Our target is coenzyme PQQ synthesis protein D (PqqD) from Sphingomonas, possibly a single domain of it, and our binder is a 67-residue miniprotein.

The target's sequence: MSAIEIDDTMTVSRHHEMIAADIGDEAVILNVQNGYFFQLNRTAALIWGALETPVSVGTLCTMIADAHSVDPDTCRQDVIAFIADMHDREIVTIA

The starting design: HNLIFEPVDKDDDPGKPITLFRLTGIEGLSLSMFERILEIVAGVLKKYPVDHKRAVKEINEKLAEIQ

The two are predicted to dock like this:
């Protein structure tokens, strides 16, 4: 378990060795090294999809806020919680 | 190769963003076989996105057919 502090300038990238399939607006990803599958809900799948290239936390907050038609400050804590959970599960890296 | 697909979390929270499953018996599998398995798992989870007990049962039936 990690209690990382995440700020808007940090960069999020996909963890190595993942393959993915979309299922509607959700997704399934698989780590081929260890056999773990992750079913991502709609919001997690949006974040995963954005990470085809490394993306800042601030950009992810803006993207998710736009997708939900809310102000970025309204969703920021939820987005950070998703990113931290993805990091704890080794789905993403944060630098 | 004895492929077994199972949920990892005991979990019951339908609102959580990520649900974890594990595939065991993967020693020696090719990337193309992993891609085939991913397609099976994704197809079944599209059919049963919430009813994971039913999804897991059907996934394991399909995995047994390709071994």
């Amino acid at each position: 378990m990690s209690a990382i502090e995440i700020d808007d300038t940090m960069t999020v990238s996909r963890h190595h060795e993942m393959i993915a399939a979309d299922i509607g607006d959700e997704a399934v990803i698989l780590n081929v090294q260890n056999g773990y599958f992750f079913q991502l809900n709609r919001t997690a799948a949006l974040i995963w999809g954005a990470l085809e290239t490394p993306v800042s936390v601030g950009t992810l907050c803006t993207m998710i806020a736009d997708a939900h038609s809310v102000d970025p400050d309204t969703c920021r804590q939820d987005v950070i919680a998703f990113i931290a959970d993805m990091h704890d599960r080794e789905i993403v890296t944060i630098a | 190769h004895n492929l077994i697909f199972e949920p990892v979390d005991k979990d019951d929270d339908p609102g959580k963003p990520i649900t974890l499953f594990r595939l065991t018996g993967i020693e020696g599998l090719s990337l193309s076989m992993f891609e085939r398995i991913l397609e099976i798992v994704a197809g079944v989870l599209k059919k049963y996105p919430v009813d994971h007990k039913r999804a897991v049962k059907e996934i394991n039936e399909k995995l047994a057919e390709i071994q």

Every structure and effect on binding here is a computed estimate, presumably reasonable but never measured.

The binder lays its second strand alongside a target strand, with backbone hydrogen bonds from its Pro17, Thr19, Phe21 and Leu23 to the target's Asn41, Gln39, Phe37 and Gly35. Its first helix covers the target's sheet around Ile19, Val28, Leu30 and Phe37. Each variant is made from, and compared with, the best design so far, the incumbent. Substitutions are always in the binder, and the residues they contact are the target's.

Do phenylalanine in place of Leu23, alanine in place of Leu31 and leucine in place of Ile37 strengthen binding? No, predicted binding stays about the same. Phe23 keeps the backbone bond to Gly35 and trades Phe37 for Leu30, one hydrophobic neighbour for another. Positions 31 and 37 hardly reach the target before or after. The starting design remains the incumbent.

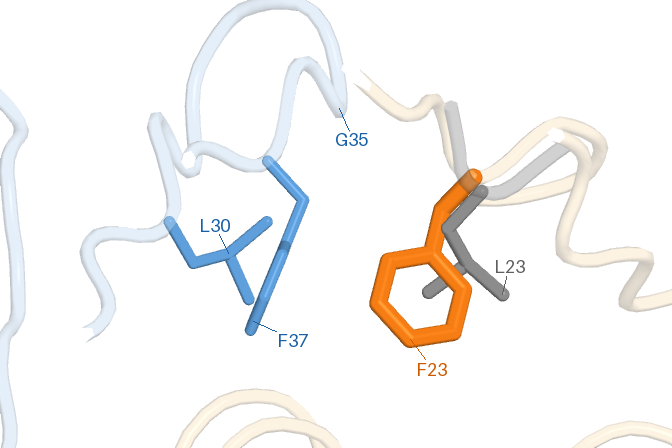
Phenylalanine in place of Leu23 near Leu30, Gly35 and Phe37, with the old side chain gray, the new one orange and target residues blue. Only one of the repeated predictions is pictured each time, with dashes for its possible hydrogen bonds; some don't hold up in repeat predictions, and the text doesn't count them.

What's the verdict on arginine in place of Lys16, tyrosine in place of Leu45 and phenylalanine in place of Lys46? Unfavorable: weaker predicted binding. Arg16 only grazes Asn41, as lysine did, and the new rings at 45 and 46 inherit the old partners, Gln39 and Ile23. The bulk finds nothing new and may disturb Pro49, whose backbone loses its bond to Gln39.

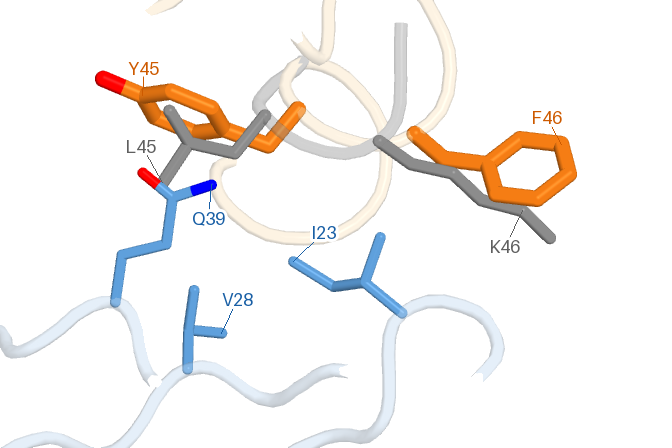
Tyrosine in place of Leu45 and phenylalanine in place of Lys46, with Ile23, Val28 and Gln39.

Suppose we had leucine in place of Phe5, threonine in place of Val8 and glutamate in place of Leu38: would the binder be poorer? Yes, poorer, by prediction. Leu5 still meets Phe37, but Thr8 lets go of Tyr36. Glu38 gains a hydrogen bond to the backbone of Ala21 and loses Val28. Burying its charge beside Ile19 and Phe37 plausibly costs more than that bond repays.

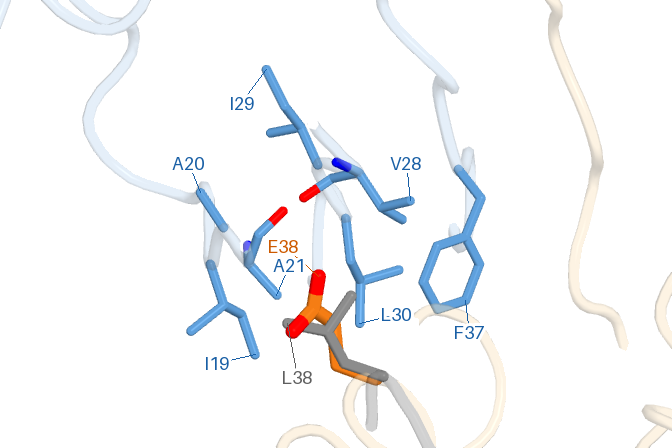
Glutamate in place of Leu38, among Ile19, Ala21, Val28 and Phe37.

Is aspartate in place of Phe21, with glycine in place of Phe34, a gain, a loss or neutral? A large predicted loss, with no reliable bound arrangement to inspect. Phe21 belonged to the paired strand, and Phe34 covered Leu30 and Val32 from the first helix. Aspartate favors strands poorly and glycine loosens helices, so the fold itself may suffer.

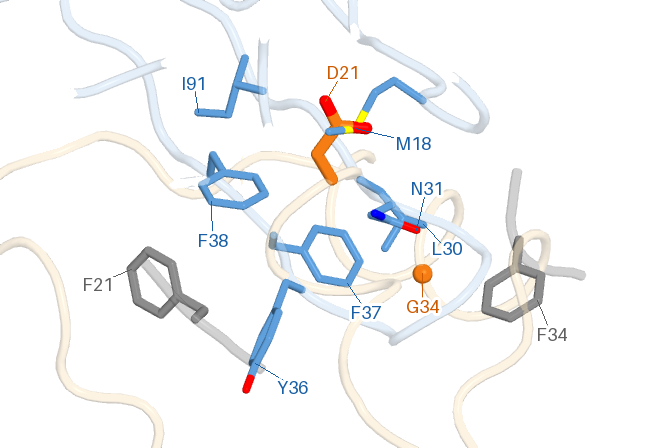
Aspartate in place of Phe21 and glycine in place of Phe34, overlaid on the earlier design's pose, with Leu30, Tyr36 and Phe37.

If you tried alanine in place of Ile26 and glutamine in place of His52, what would you anticipate? Essentially no change in computed binding. Ile26's loop contact with Asn34 goes, as does His52's hydrogen bond to Gln39, and Leu45 and Pro49 also release Gln39. These contacts appear dispensable.

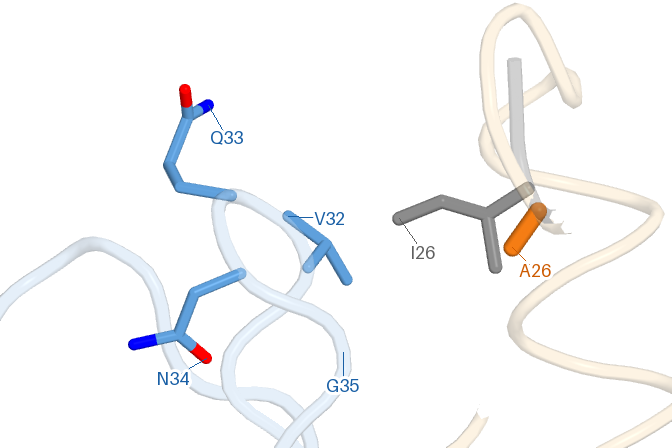
Alanine in place of Ile26, beside the target's Val32 to Gly35.

Do valine in place of Asp9 and alanine in place of Val41 tighten binding? No, the prediction is about the same. Neither residue at 9 has a steady partner, and Ala41 still reaches Phe37. Phe21 and Leu45 move onto that ring as Leu23 and Leu38 leave it, perhaps an even exchange.

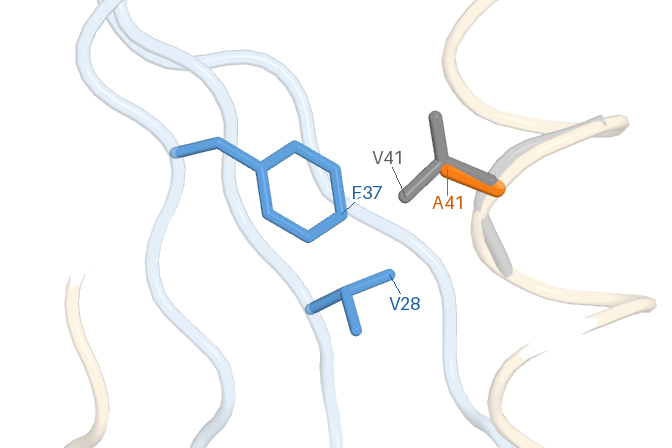
Alanine in place of Val41, with Val28 and Phe37.

What's the verdict on tyrosine in place of Ile18, tryptophan in place of Phe21 and glutamine in place of Phe34? Unfavorable: binding is expected to weaken. Tyr18 retains Phe38 and Leu40, adds Asp85 and Ile91, and hydrogen-bonds to Arg89, while Trp21 leans on Phe37. But polar Gln34 keeps Val32 without Leu30, and the hydrogen bonds from Pro49 and His52 to Gln39 disappear. Thinner hydrophobic cover at 34 may outweigh the additions.

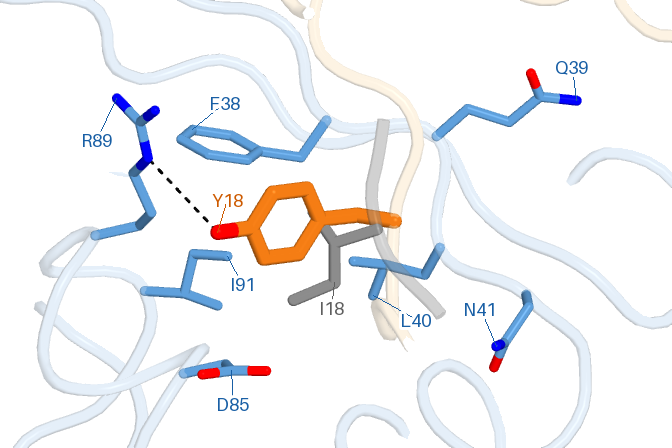
Tyrosine in place of Ile18, with Phe38, Leu40, Asp85, Arg89 and Ile91.

With leucine in place of Phe5, asparagine in place of Leu23 and isoleucine in place of Val41, would the binder be poorer? Yes, far poorer in the prediction, which cannot place it with confidence. All three original side chains touched Phe37. Disturbing them together, and making one polar, may spoil the ring's hydrophobic surroundings.

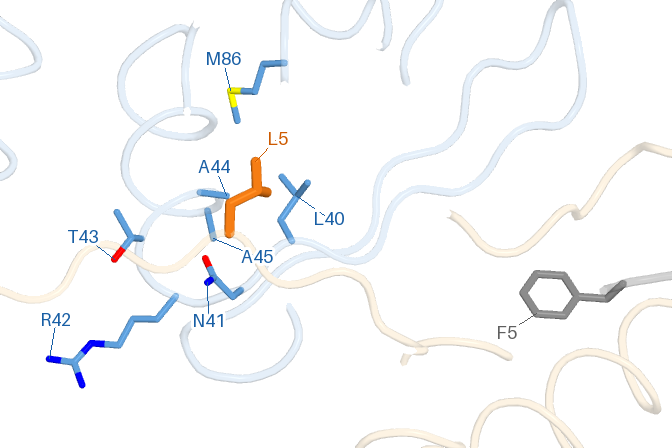
Leucine in place of Phe5, overlaid on the earlier design's pose, with the target's Leu40 to Ala45 and Met86.

How would you label tyrosine in place of Thr19 with valine in place of Phe21? A large predicted loss. Val21 keeps its backbone bond to Phe37, but Tyr19 forfeits threonine's backbone pairing with Gln39 and merely brushes Phe37 and Phe38. Leu45 and Pro49 leave Gln39 too. Threonine suits strands well, and a bulky replacement may pry the pairing open at its middle.

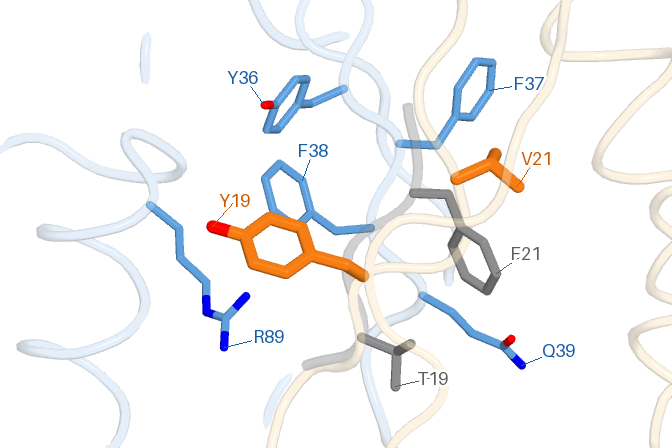
Tyrosine in place of Thr19 and valine in place of Phe21, along the target's Tyr36 to Gln39.

What would you expect from phenylalanine in place of Lys16, threonine in place of Pro17 and lysine in place of Arg22? An improvement in predicted binding. Where lysine skimmed Asn41, Phe16 nestles among Thr43, Ala44, Ile47, Ile64, Asp78, Val79 and Phe82, a largely hydrophobic pocket between helices. Thr17 gives up proline's contact with Phe82 but adds hydrogen bonds to Asn41, as does the backbone of Gly15. Lys22 stays against Tyr36 and bonds to the backbone of Asn34.

Filling the pocket looks the likeliest cause, though the three substitutions arrive together. All are carried into the new incumbent.

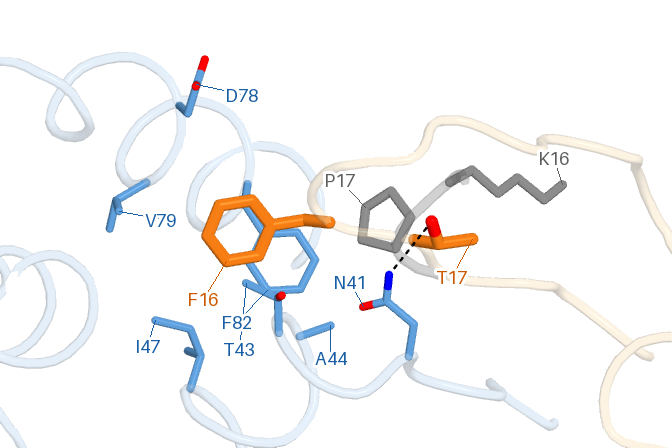
Phenylalanine in place of Lys16 and threonine in place of Pro17, the old binder overlaid on the new pose, with Asn41, Ile47, Val79 and Phe82.

Do tryptophan in place of Glu35, methionine in place of Ala42 and threonine in place of Pro49 strengthen binding? No, predicted binding gets much weaker. Trp35 and Met42 turn glancing contacts into firmer ones with Ile19 and Ile23. Meanwhile positions 45 and 49 lose Gln39, and Leu23 loses Phe37. Gln39 contacts have lapsed harmlessly before, so the contacts don't explain so large a drop.

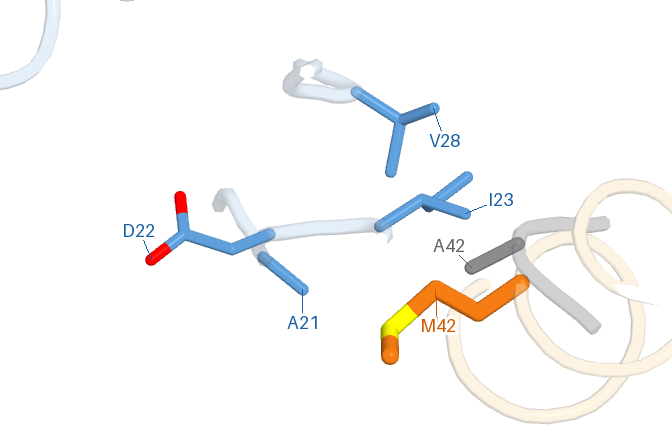
Methionine in place of Ala42, near Ala21, Ile23 and Val28.

What's the verdict on isoleucine in place of Leu31 and tryptophan in place of Phe34? Indifferent: no real predicted change. Position 31 goes from marginal contact to nothing steady. Trp34 still covers Leu30 and Val32 and extends to Gly35, so another large hydrophobic ring seems acceptable. Elsewhere, Asp9 forms a salt bridge with Arg89, perhaps offset by the binder's Asp11 and Asp13 nearing the like-charged Asp85.

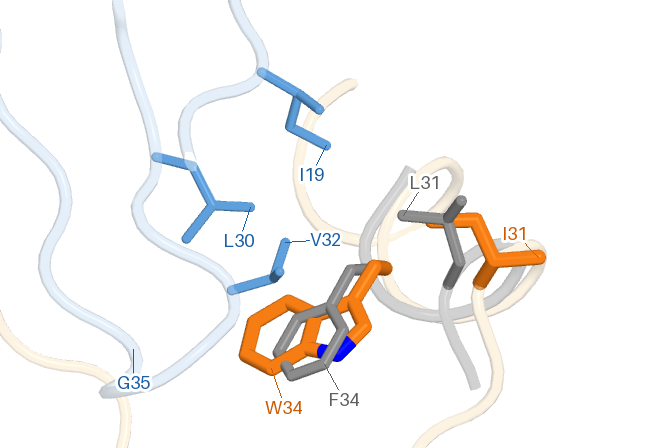
Tryptophan in place of Phe34 and isoleucine in place of Leu31, with Ile19, Leu30, Val32 and Gly35.

Suppose alanine stood in place of Thr17 and histidine in place of Phe21: would the binder be poorer? No, it is predicted to be about as good. Ala17 loses the side-chain hydrogen bond to Asn41 but keeps the backbone ones, and His21 stays paired with Phe37. Threonine's hydroxyl therefore seems to have contributed little to the earlier gain.

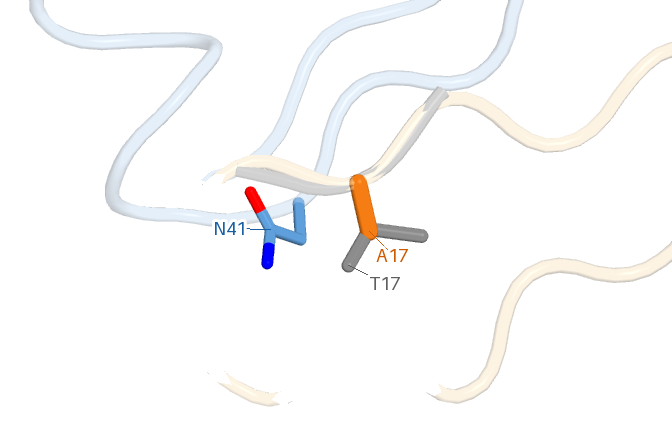
Alanine in place of Thr17, beside Asn41.

Is tyrosine in place of Asp11, with methionine in place of Leu38, a gain, a loss or neutral? A predicted gain. Asp11 had no steady partner, whereas Tyr11 lies against Phe82 and Asp85, removing a negative charge near an acidic stretch of helix. Flexible Met38 keeps leucine's hydrophobic neighbours and adds Ile29. Asp9 pairs with Arg89, although Ile18 leaves that arginine and Asp13 approaches the like-charged Asp78. Either substitution could be responsible, and both join the incumbent.

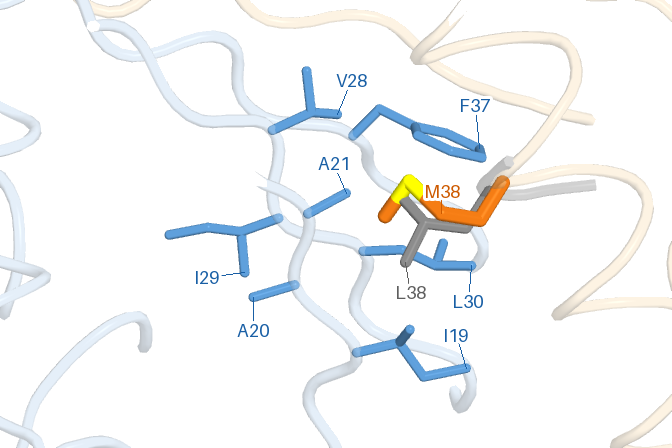
Methionine in place of Leu38, among Ile19, Val28, Ile29, Leu30 and Phe37.

If you tried glutamate in place of Tyr11, phenylalanine in place of Ile18 and tyrosine in place of Phe34, what would follow? A steep decline in predicted binding. Glu11 abandons Phe82 and Asp85, which may repel it. Phe18 also leaves Phe82, turning toward Asp85 and Arg89, while Asp9 loses its salt bridge and Gly15 its bond to Asn41. Tyr34 keeps its partners and adds a hydrogen bond to the backbone of Val32, so the trouble probably lies around Phe82.

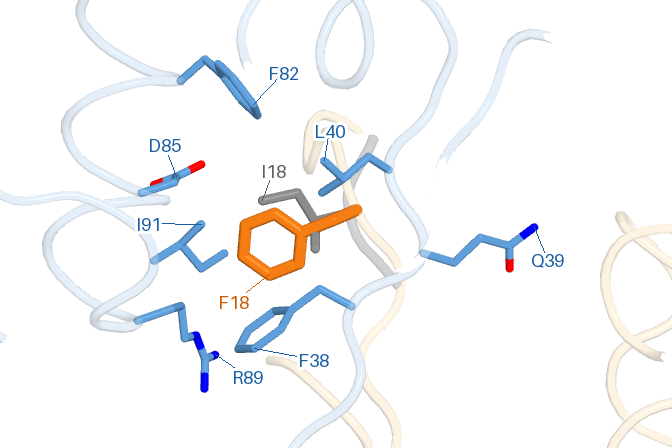
Phenylalanine in place of Ile18, with Phe38, Leu40, Phe82, Asp85 and Arg89.

Do histidine in place of Phe21 and serine in place of Phe34 strengthen binding? No, computed binding is far weaker. His21 preserves both the backbone bond and the side-chain contact with Phe37, but little Ser34 scarcely reaches Leu30 and Val32. Since an earlier incumbent tolerated His21, the missing ring at 34 is the stronger suspect.

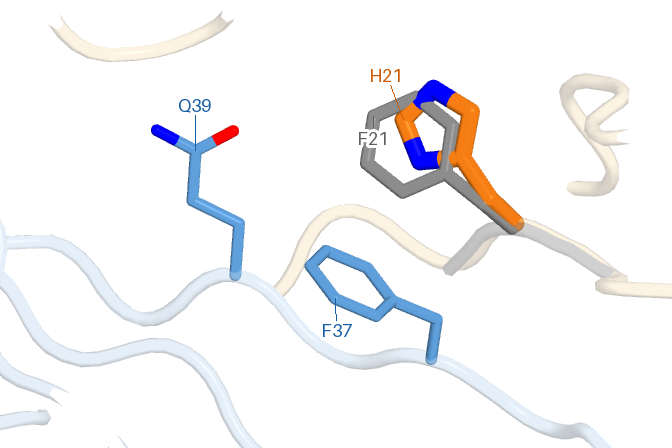
Histidine in place of Phe21, with Phe37 and Gln39.

What's the verdict on serine in place of both Gly15 and Phe16? Strongly unfavorable for predicted binding. Ser16 leaves the helical pocket empty and only grazes Asn41. Ser15 loses glycine's backbone bonds to Asn41 and Thr43, and Tyr11 comes away from Phe82 and Asp85. This suggests that positions 15 and 16 together anchor this end of the binder.

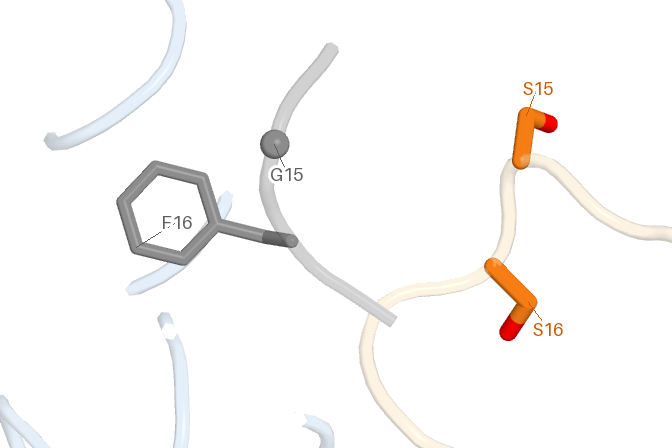
Serine in place of Gly15 and Phe16, the old binder overlaid on the new pose, with no target residue near enough to draw.

Given tryptophan in place of Phe16 and valine in place of Leu23, would the binder be poorer? Yes, much poorer, by prediction. Trp16 meets the same pocket residues as phenylalanine, and Val23 keeps both Phe37 and the backbone bond to Gly35. The contacts don't explain the drop. The larger ring may fit badly, or valine may be too short.

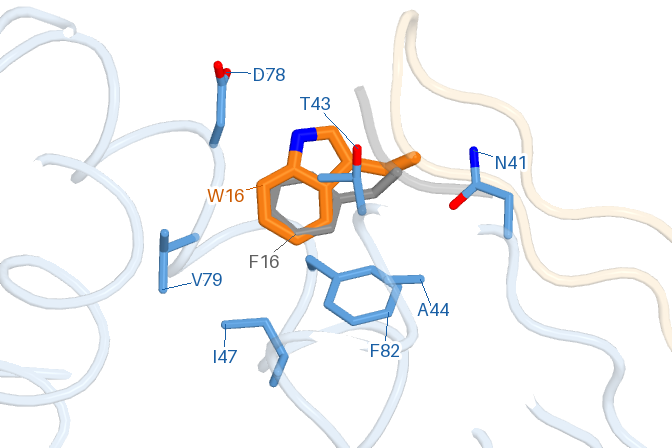
Tryptophan in place of Phe16, among Thr43, Ala44, Ile47, Val79 and Phe82.

The best design overall carries Tyr11, Phe16, Thr17, Lys22 and Met38. It is predicted to bind better than the start, with a confidently modelled interface.

Its sequence: HNLIFEPVDKYDDPGFTITLFKLTGIEGLSLSMFERIMEIVAGVLKKYPVDHKRAVKEINEKLAEIQ

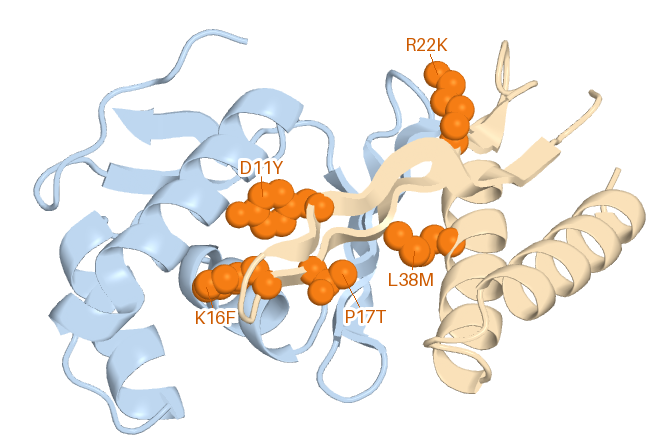
The whole final complex, with the target pale blue, the binder pale orange and the side chains that differ from the start as orange spheres.

What, then, does this target want? The predictions favor a binder strand paired from positions 17 to 23 with the target's Asn41 to Gly35, keeping threonine at 19. At one end they favor phenylalanine at 16, following Gly15, in the pocket lined by the target's Ile47, Val79 and Phe82, with the binder's Tyr11 and Ile18 against Phe82. On the target's sheet they favor a large hydrophobic ring at binder position 34 over Leu30 and Val32, methionine or leucine at 38, and leucine or phenylalanine at 23. Binder positions 26, 31 and 52, and the side chain at 17, look forgiving.

Although the substitutions come in groups, the predictions argue against negative charge at 38 or 11, small or polar residues at 16 and 34, and anything that interrupts the strand pairing. Extra bulk is no guarantee either, since several variants add contacts and still lose predicted affinity.